The target is a CcdB family protein from an unclassified Mesorhizobium: MARFDVYQGDGPNLLLLDIQHDTFDYLDTRLVVPLMPVKGSPPAVQRLYPVFEIGGRRMLMATPLMSAVSARQLKKPISSLSGHRDEIISAIDFLQQGH

The starting binder is a 126-residue nanobody: EVQLVESGGGLVQAGDSLRLSCTASGRTISTHTMAWFRQAPGKEREFVSVIFWGFDFEDYADSVRGRFSISADSAKNTVYLQMNSLKPEDTAVYYCAVGKNFVALYLGGPGSNAHWGQGTQVTVSS

Structure prediction before any mutation:
């Protein structure tokens, strides 16, 4: 598992984005952010809620819903958003710093 | 402090519909996650449906997809579960939940740090 890997959630249309730095791969938990299908108009606060294309679908990063999960619940990654590193980090910084 | 009250359960026949309600007090639900779970006798509590209010997103367990729909009314601070084409297998106590940590609630089920309602019984006879 690596930072910015994307995992399939069990059953639903939810994906999970790994945002934990690789230095902390030894922990039993991973810090993840839900990715959700976009339906209709983009969110008003686009920097906080960036949208990425994954597997032909537009997926919204729900930054305020970041969570720690057991690393055992993260199986095989289905893709990576490492090419969007700066935009992902910008969203996390915006949530944490407010500017 | 969030308090959740479910209502709308009852005894119905297979093929019937019911609408469950869950009203929250003490906190506005418009920016948080609301979910429905159910627990049949002798079984573990299982995920039914979730709504992310501010993201125009909802999802369902495969066993209810196409038959149940979740919706919300922000003016009433209430979440609904419309249950159509009910089957005897849908018999359970239905619980409303709200979680600060949606992913943990969704993946962890009843062990999460969620606020839970007291439940409403749904019984579907054949």
């Amino acid at each position: 598992m690596a930072r910015f890997d994307v995992y399939q959630g069990d059953g639903p249309n939810l994906l999970l984005l790994d945002i934990q730095h690789d230095t902390f791969d030894y922990l039993d938990t991973r810090l993840v952010v839900p990715l959700m299908p976009v339906k209709g108009s983009p969110p008003a606060v686009q920097r906080l809620y960036p949208v990425f294309e994954i597997g032909g679908r537009r997926m919204l990063m729900a930054t305020p819903l970041m969570s720690a999960v057991s690393a055992r619940q993260l199986k095989k990654p289905i893709s990576s958003l490492s090419g969007h590193r700066d935009e992902i980090i910008s969203a996390i910084d915006f949530l944490q710093q407010g500017h | 402090e969030v308090q959740l009250v479910e209502s709308g359960g009852g005894l119905v026949q297979a093929g019937d519909s019911l609408r469950l309600s869950c009203t929250a007090s003490g906190r506005t639900i418009s920016t948080h996650t609301m979910a429905w779970f159910r627990q049949a006798p002798g079984k573990e509590r299982e995920f039914v449906s979730v709504i992310f209010w501010g993201f125009d997103f909802e999802d369902y367990a495969d066993s209810v997809r196409g038959r149940f729909s979740i919706s919300a009314d922000s003016a009433k601070n209430t979440v609904y579960l419309q249950m159509n084409s009910l089957k005897p297998e849908d018999t359970a106590v239905y619980y409303c939940a709200v979680g600060k940590n949606f992913v943990a609630l969704y993946l962890g089920g009843p062990g999460s740090n969620a606020h839970w309602g007291q439940g409403t019984q749904v019984t579907v006879s054949s």

The target site includes a loop from Gly9 to Leu14, nonpolar side chains such as Leu16, Pro34, Met36, Leu65 and Val69, and the polar groups of Lys39, Tyr49, Ser67 and Gln73. Numbering is sequential along each chain and follows no antibody scheme.

All structures and outcomes here are computed predictions, with no experimental check. Each mutant is made from, and compared with, the best binder so far, called the parent. The first parent is the starting nanobody, which the model cannot place reliably on the target.

## Mutant 1

With p.Phe57Met in CDR2 and p.Leu107Thr in CDR3, the binder's hold is predicted to loosen. A ring becomes a flexible chain, and a leucine becomes smaller and more polar. Neither design has a reliable pose, so contacts cannot explain the loss. The parent stays.

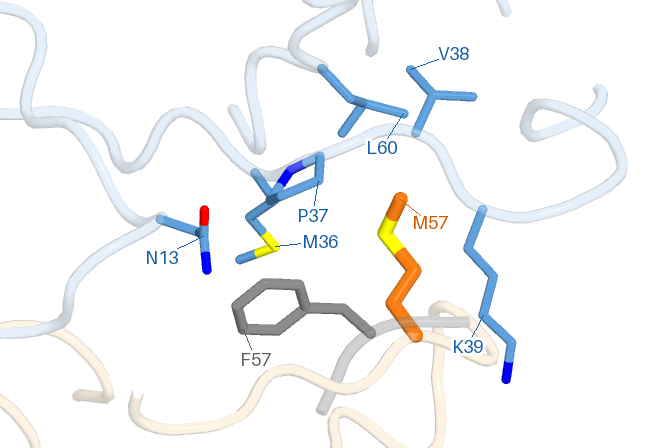
The p.Phe57Met mutation near target Met36, Pro37 and Lys39, with the old side chain gray, the new one orange and target residues blue. Dashes in these pictures mark polar contacts in a single prediction; some don't hold up in repeat predictions, and the text doesn't count them.

## Mutant 2

For the mutant with p.Phe55Tyr in CDR2 and p.Phe102Leu and p.Val103Ile in CDR3, computed affinity stays about level. These conservative changes add a hydroxyl at 55 and keep 102 and 103 hydrophobic. The pose remains uncertain, and none is kept.

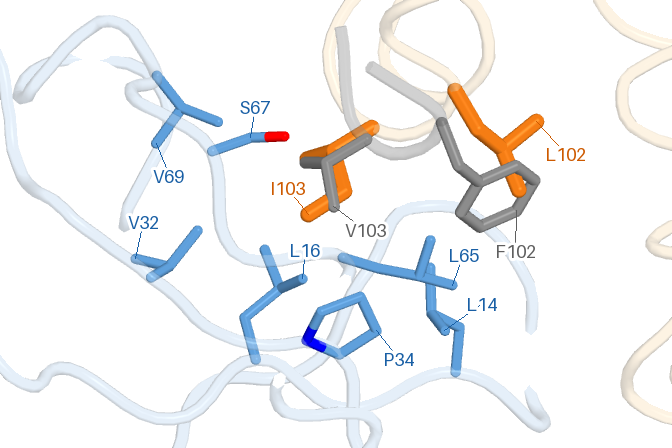
The p.Val103Ile and p.Phe102Leu mutations, with target Leu14, Leu16, Pro34 and Leu65.

## Mutant 3

By the model's reckoning, p.Phe102Ile alone gives about as good a binder as the parent. Where Phe102 has no dependable placement, Ile102 rests against target Pro34 and Met36. This nonpolar pairing is chemically reasonable but brings no clear gain, so Phe102 stays.

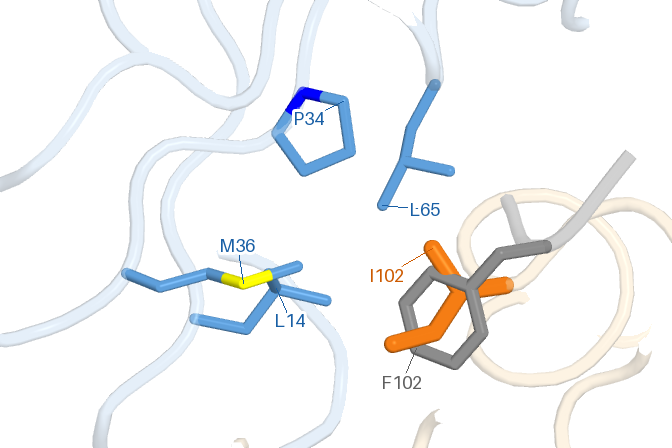
The p.Phe102Ile mutation, with target Leu14, Pro34, Met36 and Leu65.

## Mutant 4

With p.Asp59Thr in CDR2 and p.Leu107Asp in CDR3, predicted engagement of the target wanes. One loop loses a negative charge while the other gains one in place of a hydrophobic side chain. No trustworthy pose shows which matters, and both are dropped.

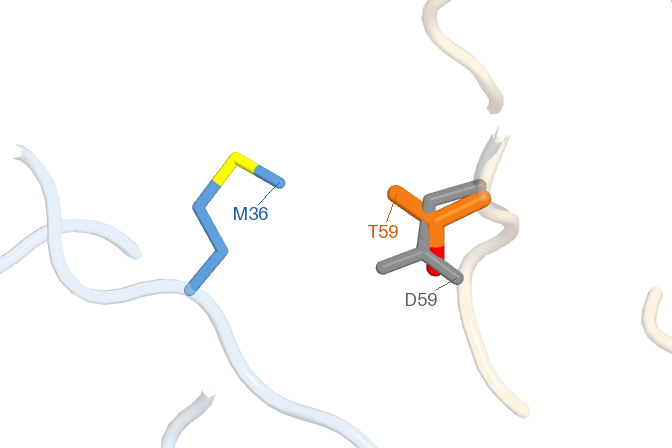
The p.Asp59Thr mutation near target Met36, with the old binder laid onto the new pose.

## Mutant 5

If p.Phe55Trp and p.Asp59Tyr are tested together, they are expected to come out behind the parent. Both add aromatic bulk to CDR2, and the second removes a charge. The binder still finds no settled position, leaving the cause open and the parent unchanged.

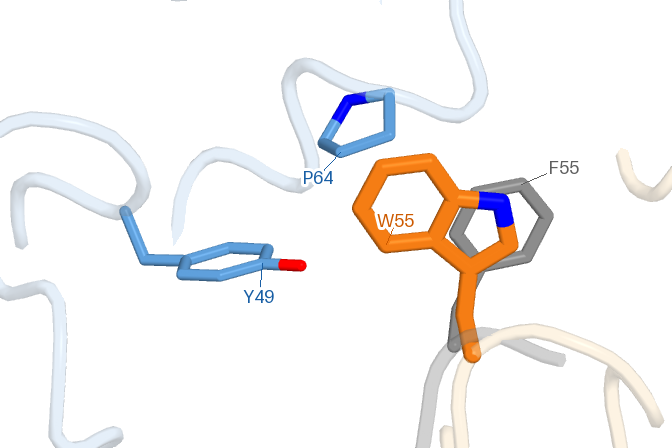
The p.Phe55Trp mutation near target Tyr49 and Pro64, with the old binder laid onto the new pose.

## Mutant 6

Combining p.Asp56Ile and p.Asp59Leu produces looser modelled binding. Two CDR2 carboxylates give way to hydrocarbon, again without a definite pose. Extra hydrophobicity alone does not appear to help this loop, and the pair is discarded.

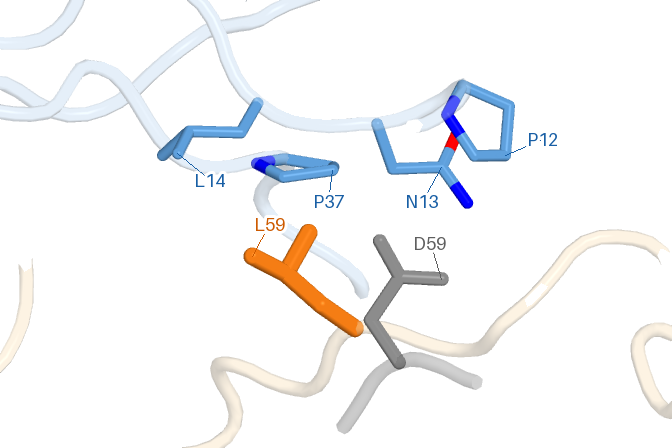
The p.Asp59Leu mutation, with target Pro12, Asn13, Leu14 and Pro37.

## Mutant 7

Provided p.Phe55Asn and p.Tyr106Lys are present, the binder's hold is expected to loosen. CDR2 and CDR3 each lose an aromatic ring. That may remove useful packing surface, though neither structure is certain enough to tell. The starting nanobody remains the parent.

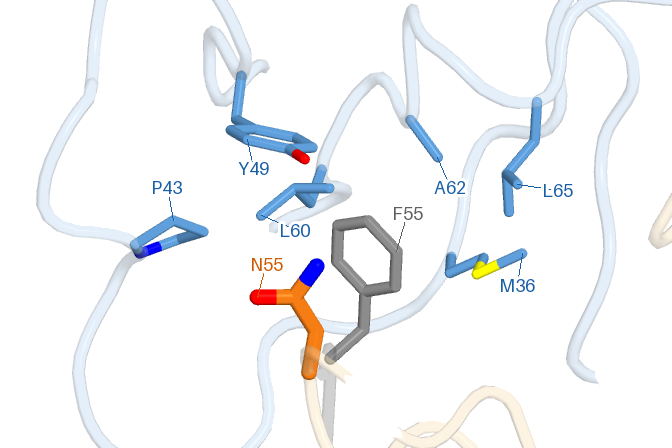
The p.Phe55Asn mutation, with target Met36, Tyr49, Ala62 and Leu65.

## Mutant 8

For the mutant with p.Phe55Tyr, p.Asn101Asp and p.Gly109Thr, predicted affinity rises. Unlike its parent, it has a well-defined pose. Binder Tyr55 lies against target Met36, Tyr49, Ala62 and Leu65, a largely nonpolar patch suited to a ring. In CDR3, Asp101 hydrogen-bonds to target Ser67, and Thr109 grazes target Gln73.

No single mutation can take the credit, and Tyr55 brings no gain alongside different changes in mutant 2. All three are carried into the new parent.

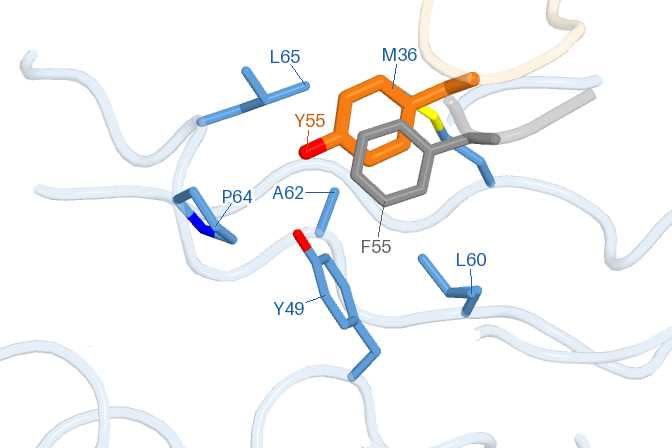
The p.Phe55Tyr mutation, with target Met36, Tyr49, Ala62 and Leu65.

## Mutant 9

The model rates the mutant with p.Phe57Leu and p.Tyr106Trp a weaker binder. In the parent, Phe57 sits against target Asn13, Leu14, Met36 and Pro37, while Tyr106 meets target Gly9 and Leu14 and hydrogen-bonds to the Gly11 backbone. The mutant's pose is uncertain, perhaps because leucine covers less surface and tryptophan lacks the hydroxyl. Neither is kept.

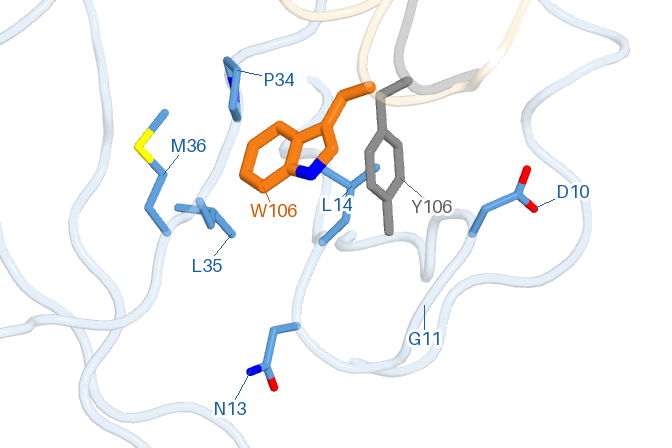
The p.Tyr106Trp mutation, with target Asp10, Gly11, Asn13 and Leu14.

## Mutant 10

With p.Ala104Leu and p.Ala114Thr, both in CDR3, modelled engagement intensifies. Ala104 has no consistent partner, whereas the longer Leu104 just reaches target Ser67, Ala68 and Val69. Position 114 makes no lasting contact in either form. Elsewhere, binder Thr109 gains a hydrogen bond to target Gln73, so a small adjustment of the loop may contribute. This mutant becomes the parent.

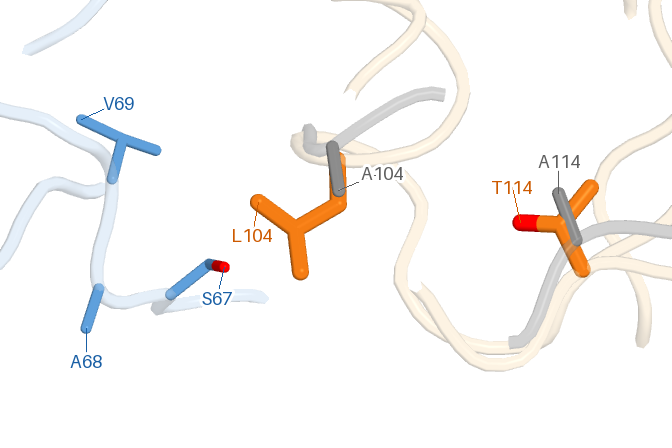
The p.Ala104Leu and p.Ala114Thr mutations, with target Ser67, Ala68 and Val69.

## Mutant 11

Together, p.Phe57Leu and p.Asp101Val are predicted to fall far behind the parent. The ring against target Met36 and Pro37 is gone, and a valine side chain cannot reproduce the hydrogen bond from Asp101 to target Ser67. Either loss could explain why the binder no longer docks reliably. Both mutations are dropped.

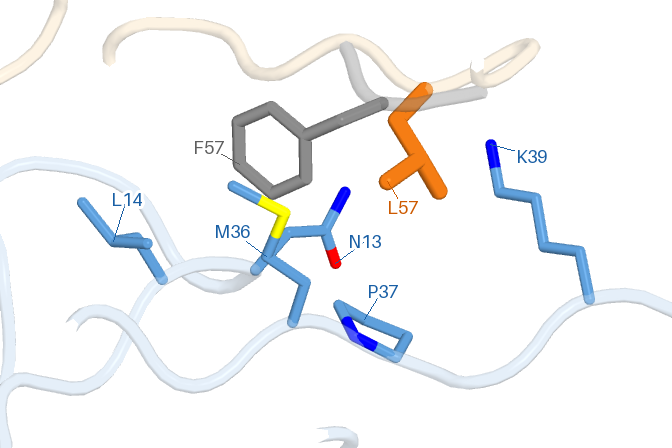
The p.Phe57Leu mutation laid onto the parent's pose, with target Asn13, Leu14, Met36 and Pro37.

## Mutant 12

Pairing p.Tyr55Met with p.Phe102Val produces much looser computed binding. The parent's Phe102 contacts target Leu14, Pro34, Met36 and Leu65, sharing Met36 and Leu65 with binder Tyr55. A flexible methionine and a short valine probably cover this hydrophobic surface less well than the rings, and no clear pose survives. The parent stands.

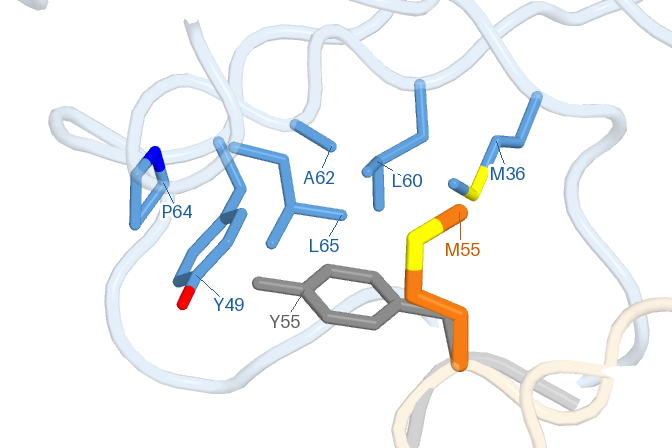
The p.Tyr55Met mutation laid onto the parent's pose, with target Met36, Tyr49, Ala62 and Leu65.

## Mutant 13

With p.Phe57Pro and p.Leu107Phe present, the predicted hold loosens sharply. Proline removes the Phe57 ring from the target and constrains the CDR2 backbone. Binder Leu107 fits against target Val69 and Gln73, where phenylalanine may be too bulky. The mutant cannot be placed with confidence and is set aside.

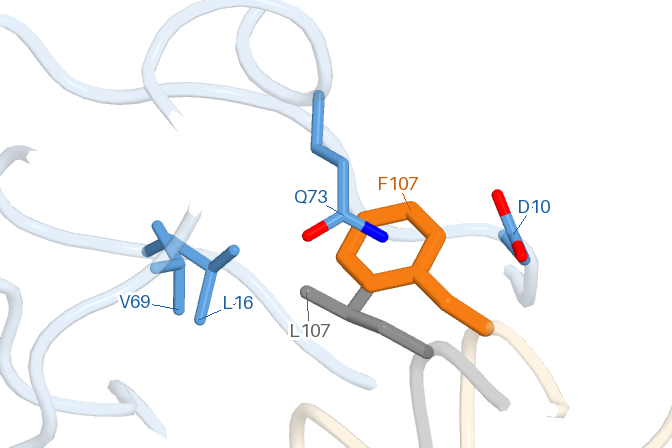
The p.Leu107Phe mutation laid onto the parent's pose, with target Asp10, Leu16, Val69 and Gln73.

## Mutant 14

For the mutant with p.Asp59Trp, p.Tyr106Asp and p.Thr109Ile, computed affinity falls steeply. Each replaced residue hydrogen-bonds to the target: Asp59 to the backbone of Asn13 and Leu14, Tyr106 to that of Gly11, and Thr109 to Gln73. The replacements probably lack the chemistry or reach to do the same, and the pose becomes unreliable. None is retained.

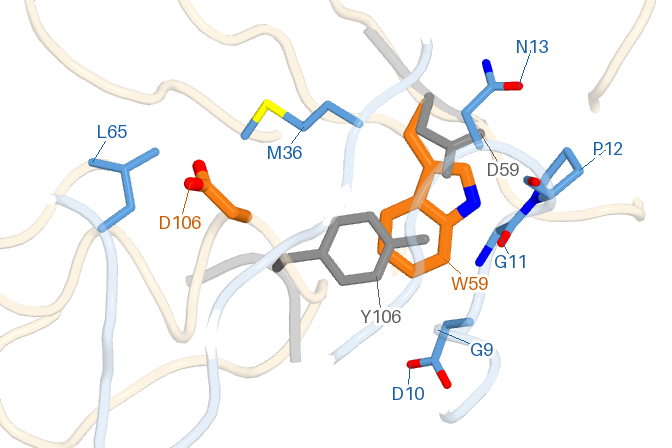
The p.Asp59Trp and p.Tyr106Asp mutations laid onto the parent's pose, with target Gly9 through Asn13.

## Mutant 15

By the model's estimate, p.Phe57Leu with p.Leu104Glu makes a far weaker binder. Besides removing the Phe57 ring, it puts a charge where Leu104 brushes target Ser67, Ala68 and Val69, and the pose is left unresolved. Every mutant replacing Phe57 fares worse, which suggests the ring matters, although none changes it alone. The parent is kept.

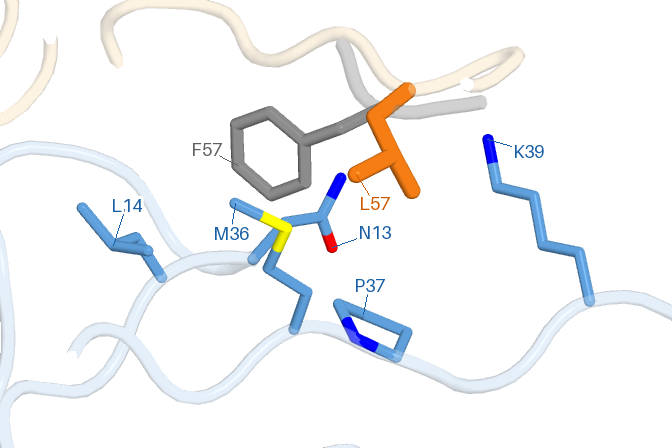
The p.Phe57Leu mutation laid onto the parent's pose, with target Leu14, Met36, Pro37 and Lys39.

## Mutant 16

With p.Asp59Ser and p.Leu107Ile, predicted engagement wanes greatly. Serine is uncharged and may be too short to replace aspartate at the backbone of target Asn13 and Leu14. Isoleucine branches earlier than leucine and may fit less well against target Val69 and Gln73. No dependable pose remains to check either idea, and both mutations are dropped.

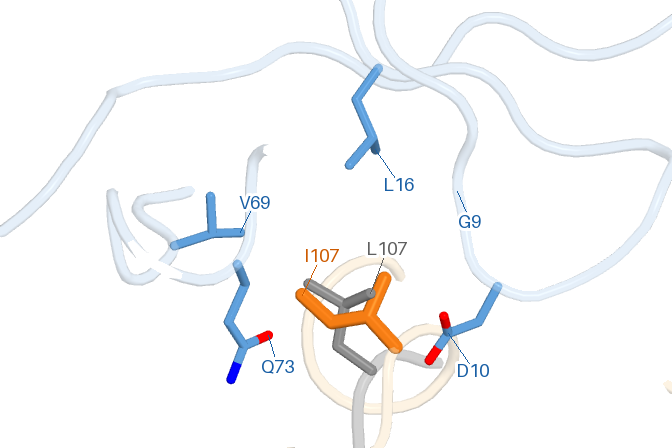
The p.Leu107Ile mutation, with target Asp10, Leu16, Val69 and Gln73.

## Mutant 17

If p.Trp53Leu in CDR2 is tested, it is expected to come out ahead of the parent. Neither side chain contacts the target steadily, but binder Glu58 gains a salt bridge with target Lys39. The benefit therefore seems indirect, perhaps because a smaller residue lets CDR2 settle differently. Leu53 is carried forward.

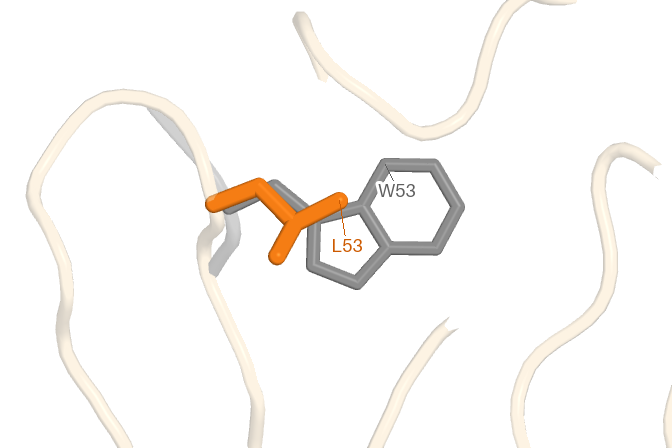
The p.Trp53Leu mutation, with no target residue close enough to draw.

## Mutant 18

Adding p.Thr28Asn in CDR1 and p.Leu105Val in CDR3 produces much tighter predicted binding. Neither position has a stable target contact before or after. Elsewhere, binder framework residue Phe47 now meets target Asp10, and binder Tyr106 gains a hydrogen bond to the Asp10 backbone. The Glu58 salt bridge is lost, as is contact between binder Leu107 and target Leu16.

A better fit to the loop around Asp10 may outweigh those losses, but the contacts do not show which mutation is responsible. Both enter the parent.

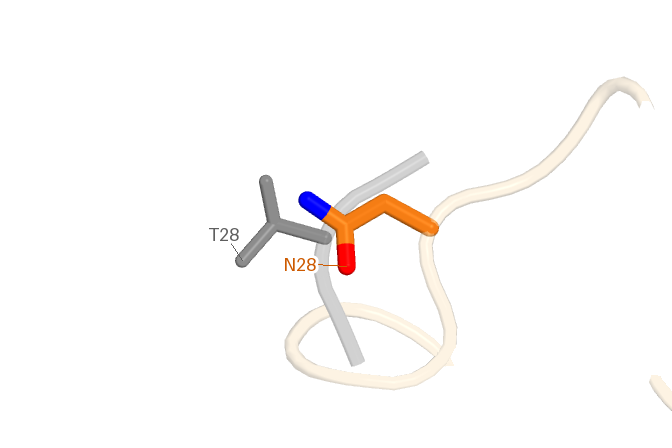
The p.Thr28Asn mutation, with no target residue near enough to show.

## Mutant 19

Provided p.Pro110Glu is present in CDR3, the modelled hold stays about the same. Neither proline nor glutamate engages the target consistently, which may be why so different a side chain is tolerated. The mutation is not kept.

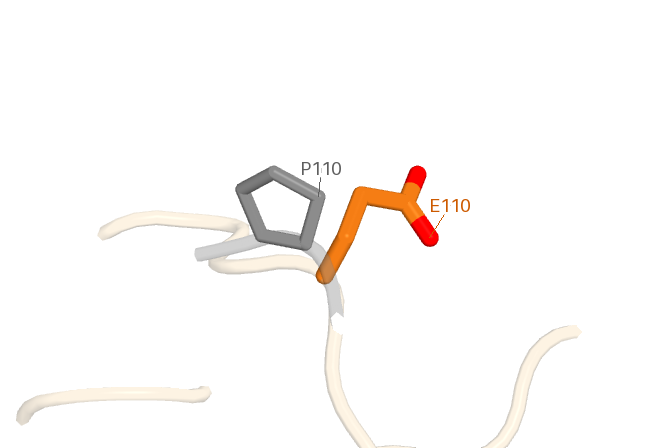
The p.Pro110Glu mutation, with no target residue within drawing distance.

## The resulting design

The best design overall is mutant 18, which has a confidently modelled interface and is predicted to bind far better than the starting nanobody. It carries p.Thr28Asn, p.Trp53Leu, p.Phe55Tyr, p.Asn101Asp, p.Ala104Leu, p.Leu105Val, p.Gly109Thr and p.Ala114Thr.

Its sequence is: EVQLVESGGGLVQAGDSLRLSCTASGRNISTHTMAWFRQAPGKEREFVSVIFLGYDFEDYADSVRGRFSISADSAKNTVYLQMNSLKPEDTAVYYCAVGKDFVLVYLGTPGSNTHWGQGTQVTVSS

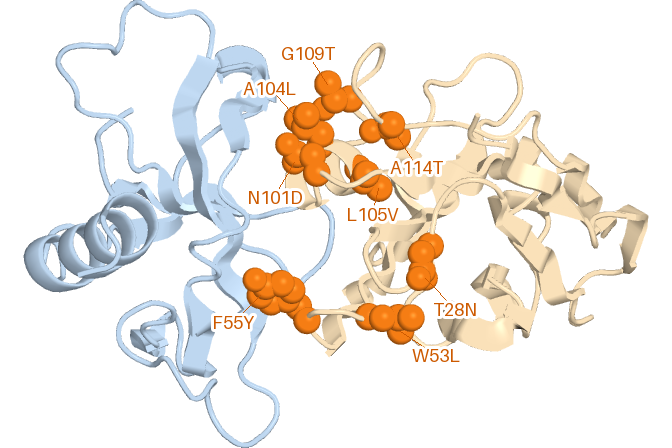
The whole final complex, with the target pale blue, the binder pale orange and side chains that differ from the start as orange spheres.

## What this target wants

The predictions favor aromatic side chains over the hydrophobic surface around target Leu14, Met36 and Leu65. Binder Tyr55, Phe57 and Phe102 converge on Met36, Phe52 leans on Leu65, and Tyr55 also hydrogen-bonds to target Tyr49. Aliphatic residues extend the interface, with binder Val103 against target Leu16, Pro34 and Ser67, and Leu107 against target Val69 and Gln73.

They also favor hydrogen-bonding partners for the target's loop backbone: binder Asp59 for Asn13 and Leu14, and binder Tyr106 for Asp10 and Gly11. Framework Phe47 and Arg65 rest on the same loop. Binder Asp101 pairs with target Ser67, while the backbones of binder Asp56 and Glu58 bond to target Lys39 and Asn13, respectively.

The predictions argue against replacing binder Phe57, Asp59, Tyr106 or Leu107, even conservatively, and against losing the ring at 55, though all this evidence comes from combined mutations. Leucine and isoleucine at 102 are tolerated in the starting background, while valine at 101 or 102 appears only in much poorer double mutants. Positions without steady target contact, such as 53 and the pair 28 and 105, are worth varying, since changes there can improve predicted binding while leaving the contact residues in place.